The target is a bacterial CBS domain-containing protein.

Target sequence: MKISEVLDKIGNIPYLAISSDCALNEATEKIAGIRQPRSIYVMDKQGRLQGTLSLGVLIREVIAARHKPQFGVRSLLTRITSEHVADIMDKHVIYAQRDDDLDKVLKRMIFHNIKEIPVVDEDQRIIGNVGILDLWRLVE

Starting nanobody (both chains numbered sequentially, with no antibody scheme): DVQLQESGGGLVQAGGSLRLSCAASGSISSFNEVGWWRQAPGKEREFVARIVNGDYTFLADSVKGRFTISIDSAENTLALQMNRLKPEDTAVYYCFAIDADQYWGQGTQVTVSS

Predicted starting complex, target first:
């Protein structure tokens, strides 16, 4: 079974896709309503996968910049004026391609200890998000 | 809180056409993914069509060539144009949207008579 067939059979699990040129303050506003941990994927203007963003990393970077008055004056000014999602994202992204076999993707997720994995097409465009338990249920 | 409302369902003869619409309380173009699923009586939910990031479309094999999915930004609606309808297209059609959360409409009945 191909990963693209999994998406058609069970659908995507929720995820957040954010532009790499999004400012950090805008990114925090996009996540303000999140009630559950979600995978955050970073994309370019064409929707191509560029990296991942830890919610904890984003919150820590923004909060730390706000709450360091004696050390944070320079740090806050630097982060407000120059910081984008691309500056703090993890560029070492683990992904699945649309034509990858389900078994290979499941093994990759187990090896890297990841519970969700983004799915991309041949041009690296994000086309979905799948969970390890959903893949496990479909293994025969 | 996002709300989705389907319209345009009804009874149609085989070979006919219907256009479904889905109105969203928020901006439809802001979701990572929007689309349609359907469920016939006594069957599992079935994928129909979706748009990813506003411009990347996917259709189920069973509807390719007959159905078209689109976003009307001016009306803030998601549409499903269904042509050459078959009795097996009879189902409740649900609009859905995904961002950090997942949202579903209440569904609209499409019935195709032979």
């Amino acid at each position: 079974m191909k990963i693209s067939e999994v998406l058609d059979k069970i659908g995507n699990i929720p995820y957040l896709a954010i532009s790499s040129d999004c400012a950090l303050n805008e990114a925090t506003e996009k996540i303000a309503g999140i009630r559950q941990p979600r995978s955050i994927y970073v994309m370019d203007k064409q929707g191509r996968l560029q990296g991942t963003l830890s919610l904890g990393v984003l919150i820590r970077e923004v909060i730390a910049a706000r709450h360091k008055p004696q050390f944070g004056v320079r740090s806050l000014l630097t982060r407000i004026t120059s910081e984008h999602v691309a500056d703090i994202m993890d560029k070492h992204v683990i992904y699945a391609q649309r034509d990858d076999d389900l078994d290979k993707v499941l093994k990759r997720m187990i090896f890297h200890n990841i519970k969700e994995i983004p799915v991309v097409d041949e041009d690296q465009r994000i086309i979905g998000n799948v969970g390890i338990l959903d893949l496990w249920r479909l293994v025969e | 809180d996002v709300q989705l409302q389907e319209s345009g369902g009804g009874l149609v003869q085989a070979g006919g056409s219907l256009r479904l619409s889905c109105a969203a309380s928020g901006s439809i173009s802001s979701f990572n993914e929007v689309g349609w699923w359907r469920q016939a009586p006594g069957k599992e939910r079935e994928f129909v069509a979706r748009i990813v990031n506003g411009d990347y479309t996917f259709l189920a094999d069973s509807v390719k060539g007959r159905f078209t999915i689109s976003i009307d930004s001016a009306e803030n609606t998601l549409a499903l144009q269904m042509n050459r309808l078959k009795p097996e297209d009879t189902a409740v059609y649900y609009c859905f949207a995904i961002d950090a959360d997942q949202y579903w409409g209440q569904g609209t009945q499409v019935t195709v008579s032979s």

Nothing was measured in the lab: the structures are computed, and each effect was judged from the predicted interface.

## Trial 1: Tyr56 to Phe

Tyr56, in the nanobody's CDR2, hydrogen-bonded to the target's Asp121 and lay against that residue, Arg125 and Ile127. Replacing it with Phe was predicted to destabilize the complex severely, and no reliable binding mode emerged. Phe keeps the ring and lacks only the hydroxyl, so the bond to Asp121 was probably an important anchor.

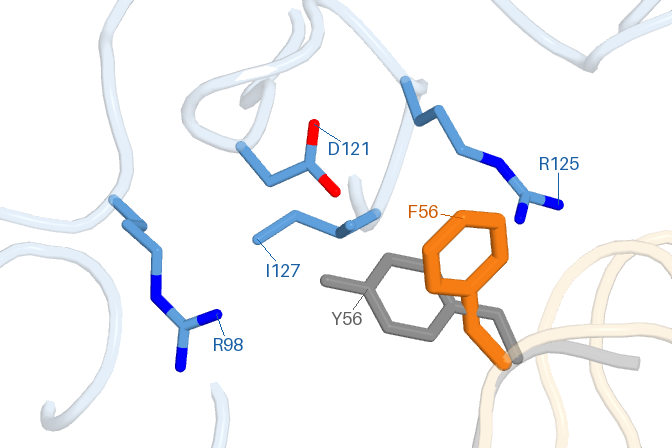
Tyr56 to Phe overlaid on the earlier pose, with the old side chain gray, the new one orange, and target residues Arg98, Asp121, Arg125 and Ile127 blue. These views use one predicted model apiece and draw its polar contacts as dashes; the discussion ignores those that don't recur across predictions.

## Trial 2: Arg50 to Gly

Arg50, also in CDR2, donated a hydrogen bond to the backbone of target Ile127. With Gly there, the complex was predicted to be far less stable, and the nanobody could not be placed with confidence. Gly has nothing with which to reach that strand, and it may also have loosened the nanobody's own backbone.

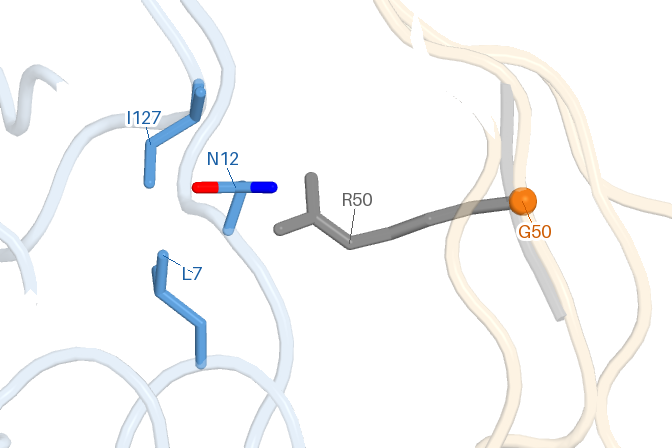
Arg50 to Gly overlaid on the earlier pose, with target Leu7, Asn12 and Ile127.

## Trial 3: Ala100 to Glu

In CDR3, Ala100 rested on the target's Ile34 and hydrogen-bonded through its backbone to target Arg38. Substituting Glu was predicted to destabilize the complex strongly, leaving its geometry uncertain. Despite the nearby arginine, a long, charged side chain probably suited the spot beside Ile34 less well than a methyl group.

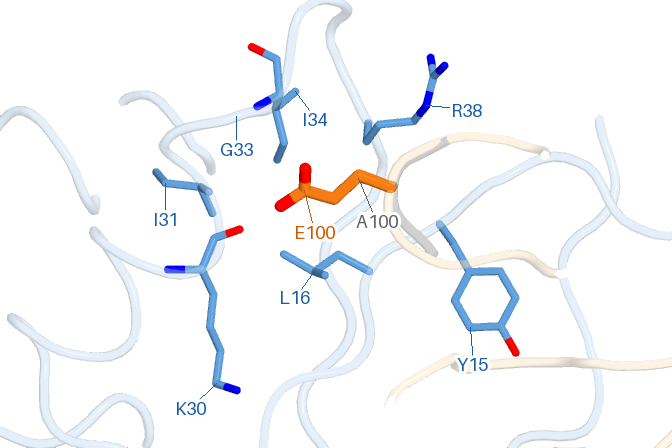
Ala100 to Glu overlaid on the earlier pose, with target Tyr15, Leu16, Ile34 and Arg38.

## Trial 4: Ile98 to Val

The nanobody's Ile98, in CDR3, sat against Asn12 and Pro14 in a target loop. Shortening it to Val was predicted to destabilize the complex, and no dependable arrangement was found. Val is just one carbon smaller, which suggests that the side chain needed its length to reach the loop.

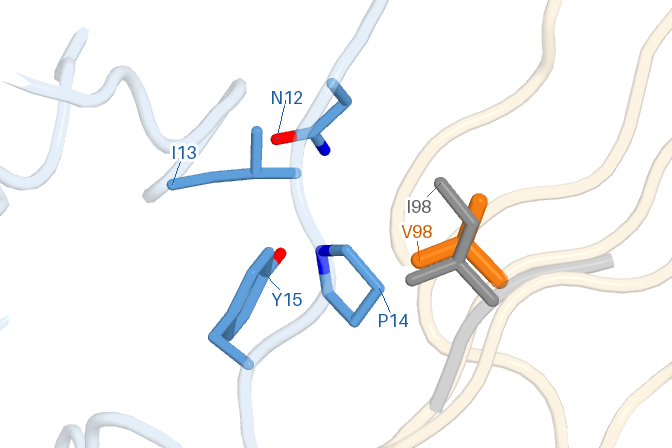
Ile98 to Val, with target Asn12, Ile13, Pro14 and Tyr15.

## Trial 5: Asp55 to Arg

Asp55 of CDR2 formed a salt bridge with the target's Arg125. The prediction for Arg was a less stable complex, with no well-defined orientation. Reversing the charge would trade an attraction for a repulsion, a plausible cause of the decline.

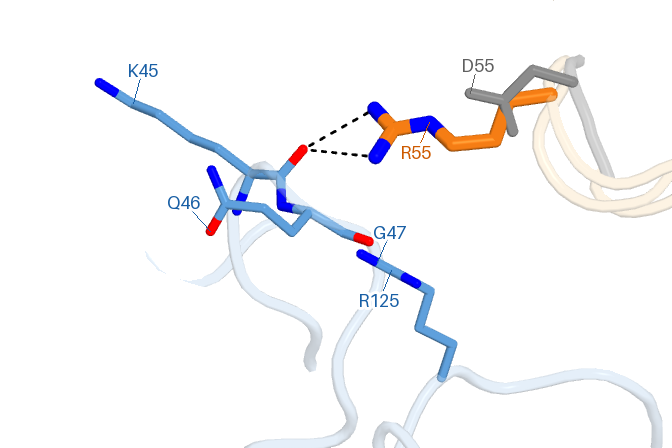
Asp55 to Arg, with target Lys45, Gln46, Gly47 and Arg125.

## Trial 6: Phe58 to Ile

Phe58, in CDR2, leaned on the target's Ile127. Changing it to Ile was predicted to stabilize the complex, and this variant became the working design. Ile58 kept the same partner, while in CDR1 Asn32 gained contact with target Leu16 and Ala17, including a hydrogen bond to the Ala17 backbone. The smaller hydrophobic side chain may have let the nanobody settle a little differently.

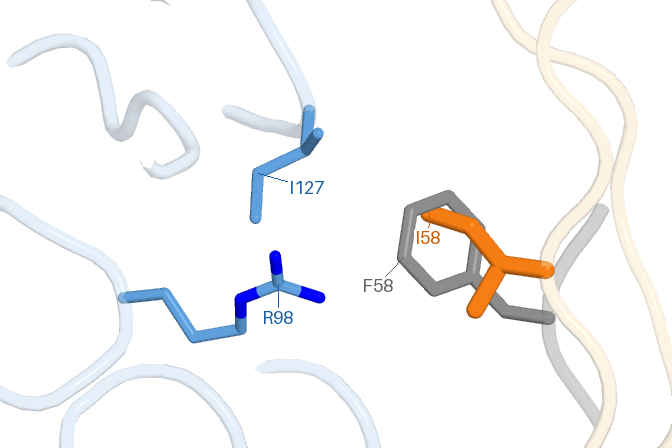
Phe58 to Ile, with target Arg98 and Ile127.

## Trial 7: Ala100 to Ile

In the working design, Ala100 touched the target's Leu16 and Ile34 and retained its backbone bond to Arg38. Ile at this position was predicted to destabilize the complex, and the placement of the nanobody became unreliable. Since a hydrophobic replacement also fared poorly, size probably mattered here as well as charge.

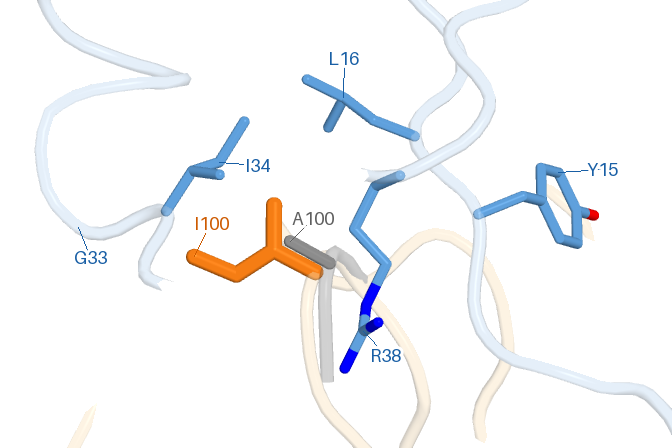
Ala100 to Ile, with target Tyr15, Leu16, Ile34 and Arg38.

## Trial 8: Glu33 to His

Glu33 of CDR1 hydrogen-bonded to the target's Asn12 and Tyr15 and also lay against Tyr15. The substitution to His was predicted to stabilize the complex and was carried forward. His33 kept both interactions with Tyr15 but not the bond to Asn12, and the nanobody's Asn32 lost its new contacts with Leu16 and Ala17. A largely neutral ring may be a better neighbor for tyrosine than a carboxylate, though the contacts alone do not explain the gain.

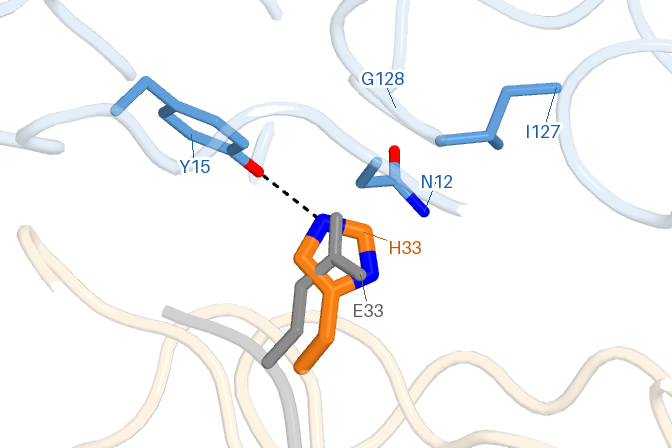
Glu33 to His, with target Asn12, Tyr15, Ile127 and Gly128.

## Trial 9: Tyr56 to Arg and Ile58 to Tyr

By now Tyr56 hydrogen-bonded to the target's Arg98 as well as Asp121, and it still lay against Arg125 and Ile127. Ile58 shared the contact with Ile127. Together, Arg56 and Tyr58 were predicted to destabilize the complex greatly, and no credible binding geometry remained. Arg56 would bring a positive charge near two target arginines, and Tyr58 would restore a bulky ring, so either could have been responsible.

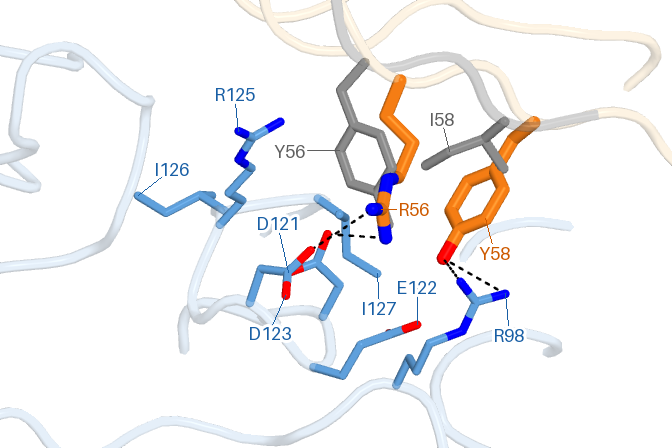
Tyr56 to Arg and Ile58 to Tyr, with target Arg98, Asp121, Arg125 and Ile127.

## Trial 10: Tyr56 to Ile and Ala100 to Leu

This trial altered Tyr56, with its bonds to target Arg98 and Asp121, and Ala100, whose only contact at this stage was its backbone bond to target Arg38. The Ile56 and Leu100 pair was predicted to destabilize the complex. Ile56 still touched the target's Arg125 and Ile127 but made neither hydrogen bond, while Leu100 kept the backbone bond and reached target Leu16 and Ile34. The added hydrophobic contact apparently did not make up for the lost polar ones, although Leu's bulk may have had its own cost.

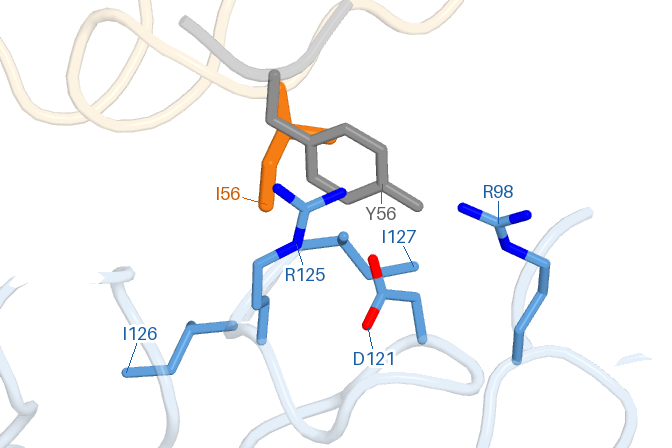
Tyr56 to Ile, with target Arg98, Asp121, Arg125 and Ile127.

## Trial 11: His33 to Glu and Tyr56 to Ile

His33, which bonded to and rested on target Tyr15, was returned to Glu, while Ile replaced Tyr56 beside target Arg98 and Asp121. A large destabilization was predicted, with no trustworthy model of the complex. The pair undid an earlier gain and again removed the tyrosine hydroxyl, so both substitutions probably contributed.

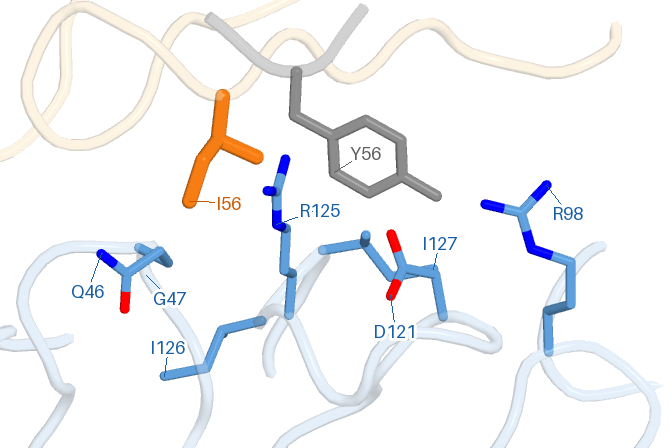
Tyr56 to Ile, with target Arg98, Asp121, Arg125, Ile126 and Ile127.

## Trial 12: Ala100 to Glu and Asp101 to Phe

Both CDR3 residues engaged the target's Arg38, Ala100 through its backbone and Asp101 through a salt bridge. Introducing Glu100 and Phe101 was predicted to destabilize the complex. Glu100 preserved the backbone bond but formed no salt bridge of its own, Phe101 only grazed target Pro14, and the nanobody's Tyr56 lost its packing against Asp121. Glu100 had already fared badly alone, so the result said little about a ring at position 101.

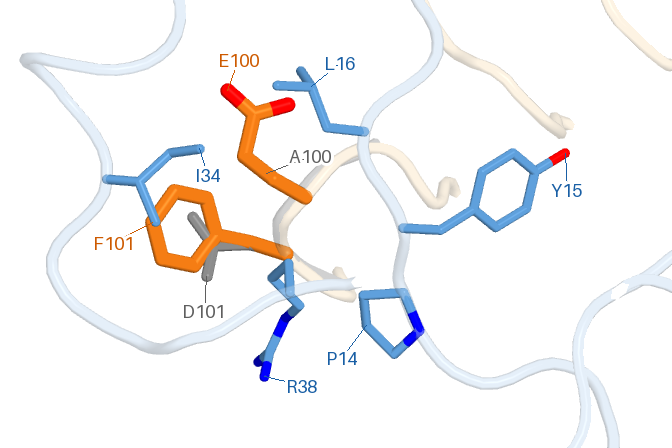
Ala100 to Glu and Asp101 to Phe, with target Pro14, Tyr15, Leu16, Ile34 and Arg38.

## Trial 13: Asp101 to Tyr

Here Asp101, the salt-bridge partner of target Arg38, was changed on its own. Tyr was predicted to stabilize the complex and joined the working design. It gave up the salt bridge and hydrogen-bonded to the backbone of target Arg35, while the neighboring Ala100 regained contact with target Ile34. The long side chain with a polar tip probably tied CDR3 to this loop better than the charge pair had.

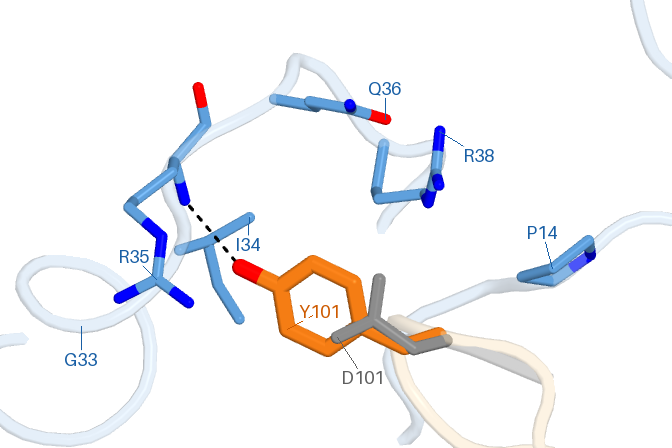
Asp101 to Tyr, with target Ile34, Arg35, Gln36 and Arg38.

## Trial 14: Val52 to Phe

Val52, in CDR2, made only glancing contact with the target's Ile126. Enlarging it to Phe was predicted to destabilize the complex sharply. Yet Phe52 lay against both Ile126 and Ile127, and the nanobody's His33 also reached Ile127. These added contacts do not account for the loss, though the ring may have crowded its CDR2 neighbors.

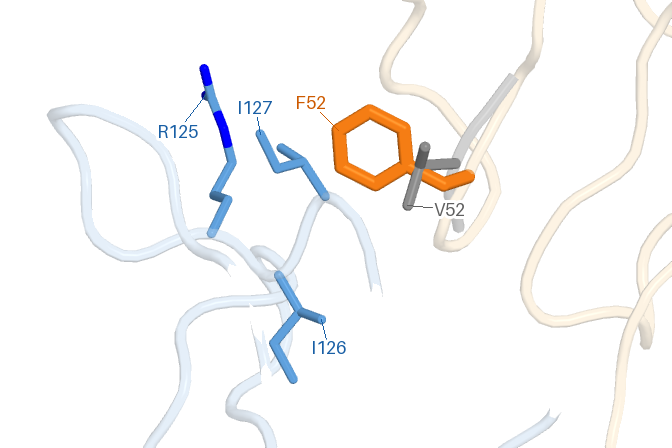
Val52 to Phe, with target Arg125, Ile126 and Ile127.

## Trial 15: Ile98 to Leu and Asp99 to Ser

In CDR3, Ile98 touched the target's Asn12 and Pro14, and Asp99 formed a backbone-to-backbone hydrogen bond with target Tyr15. Leu98 and Ser99 together were predicted to stabilize the complex, and both were kept. Leu98 extended the contact to Tyr15, Ser99 preserved the backbone bond, and the nanobody's Asn32 shifted its hydrogen bond from the backbone of Tyr15 to that of Ala17, which it also touched. Leu's branching may fit the loop better, or shedding the Asp charge may have helped, but neither substitution was tested alone.

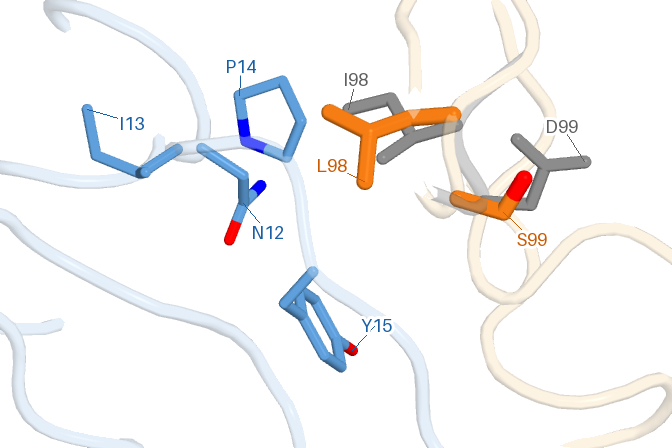
Ile98 to Leu and Asp99 to Ser, with target Asn12, Ile13, Pro14 and Tyr15.

## What the target wants

The best design came from trial 15 and carried Glu33 to His, Phe58 to Ile, Ile98 to Leu, Asp99 to Ser and Asp101 to Tyr. It was predicted to form a far more stable complex than the starting nanobody, with a confidently modelled interface.

Final sequence: DVQLQESGGGLVQAGGSLRLSCAASGSISSFNHVGWWRQAPGKEREFVARIVNGDYTILADSVKGRFTISIDSAENTLALQMNRLKPEDTAVYYCFALSAYQYWGQGTQVTVSS

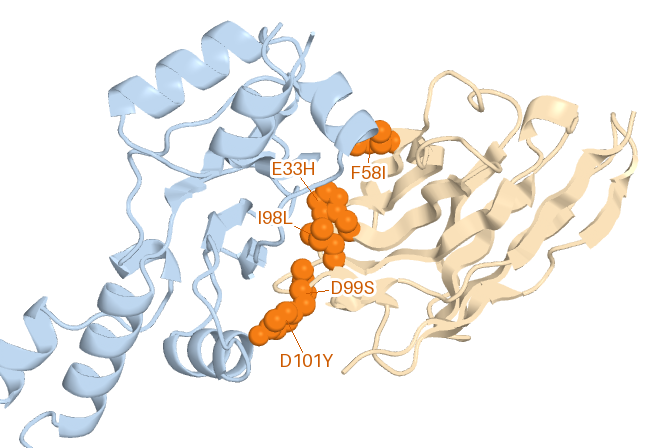
The whole final complex, with the target pale blue, the nanobody pale orange and the side chains that differ from the start as orange spheres.

On the CDR2 side, the predictions favored Tyr56, whose hydroxyl reached target Arg98 and Asp121, and a compact hydrophobe such as Ile58 against target Ile127. They also favored keeping Arg50, which in the final model bonded to the Ile127 backbone and formed a salt bridge with target Asp8.

Around the target's Pro14 and Tyr15, the preferred combination was His33, a hydrophobe longer than Val at position 98, and backbone hydrogen bonds from residues 99 and 100. Beside target Ile34 and Arg35, it was a small Ala100 followed by Tyr101. Framework residues Trp37, Arg45 and Phe47 contacted the target from Asp8 to Gly11, but their importance went untested.

The predictions argued against losing the Tyr56 hydroxyl, stripping away the Arg50 side chain, putting a positive charge at position 55, and adding bulk at 52 or 100, even where that bulk made new contacts.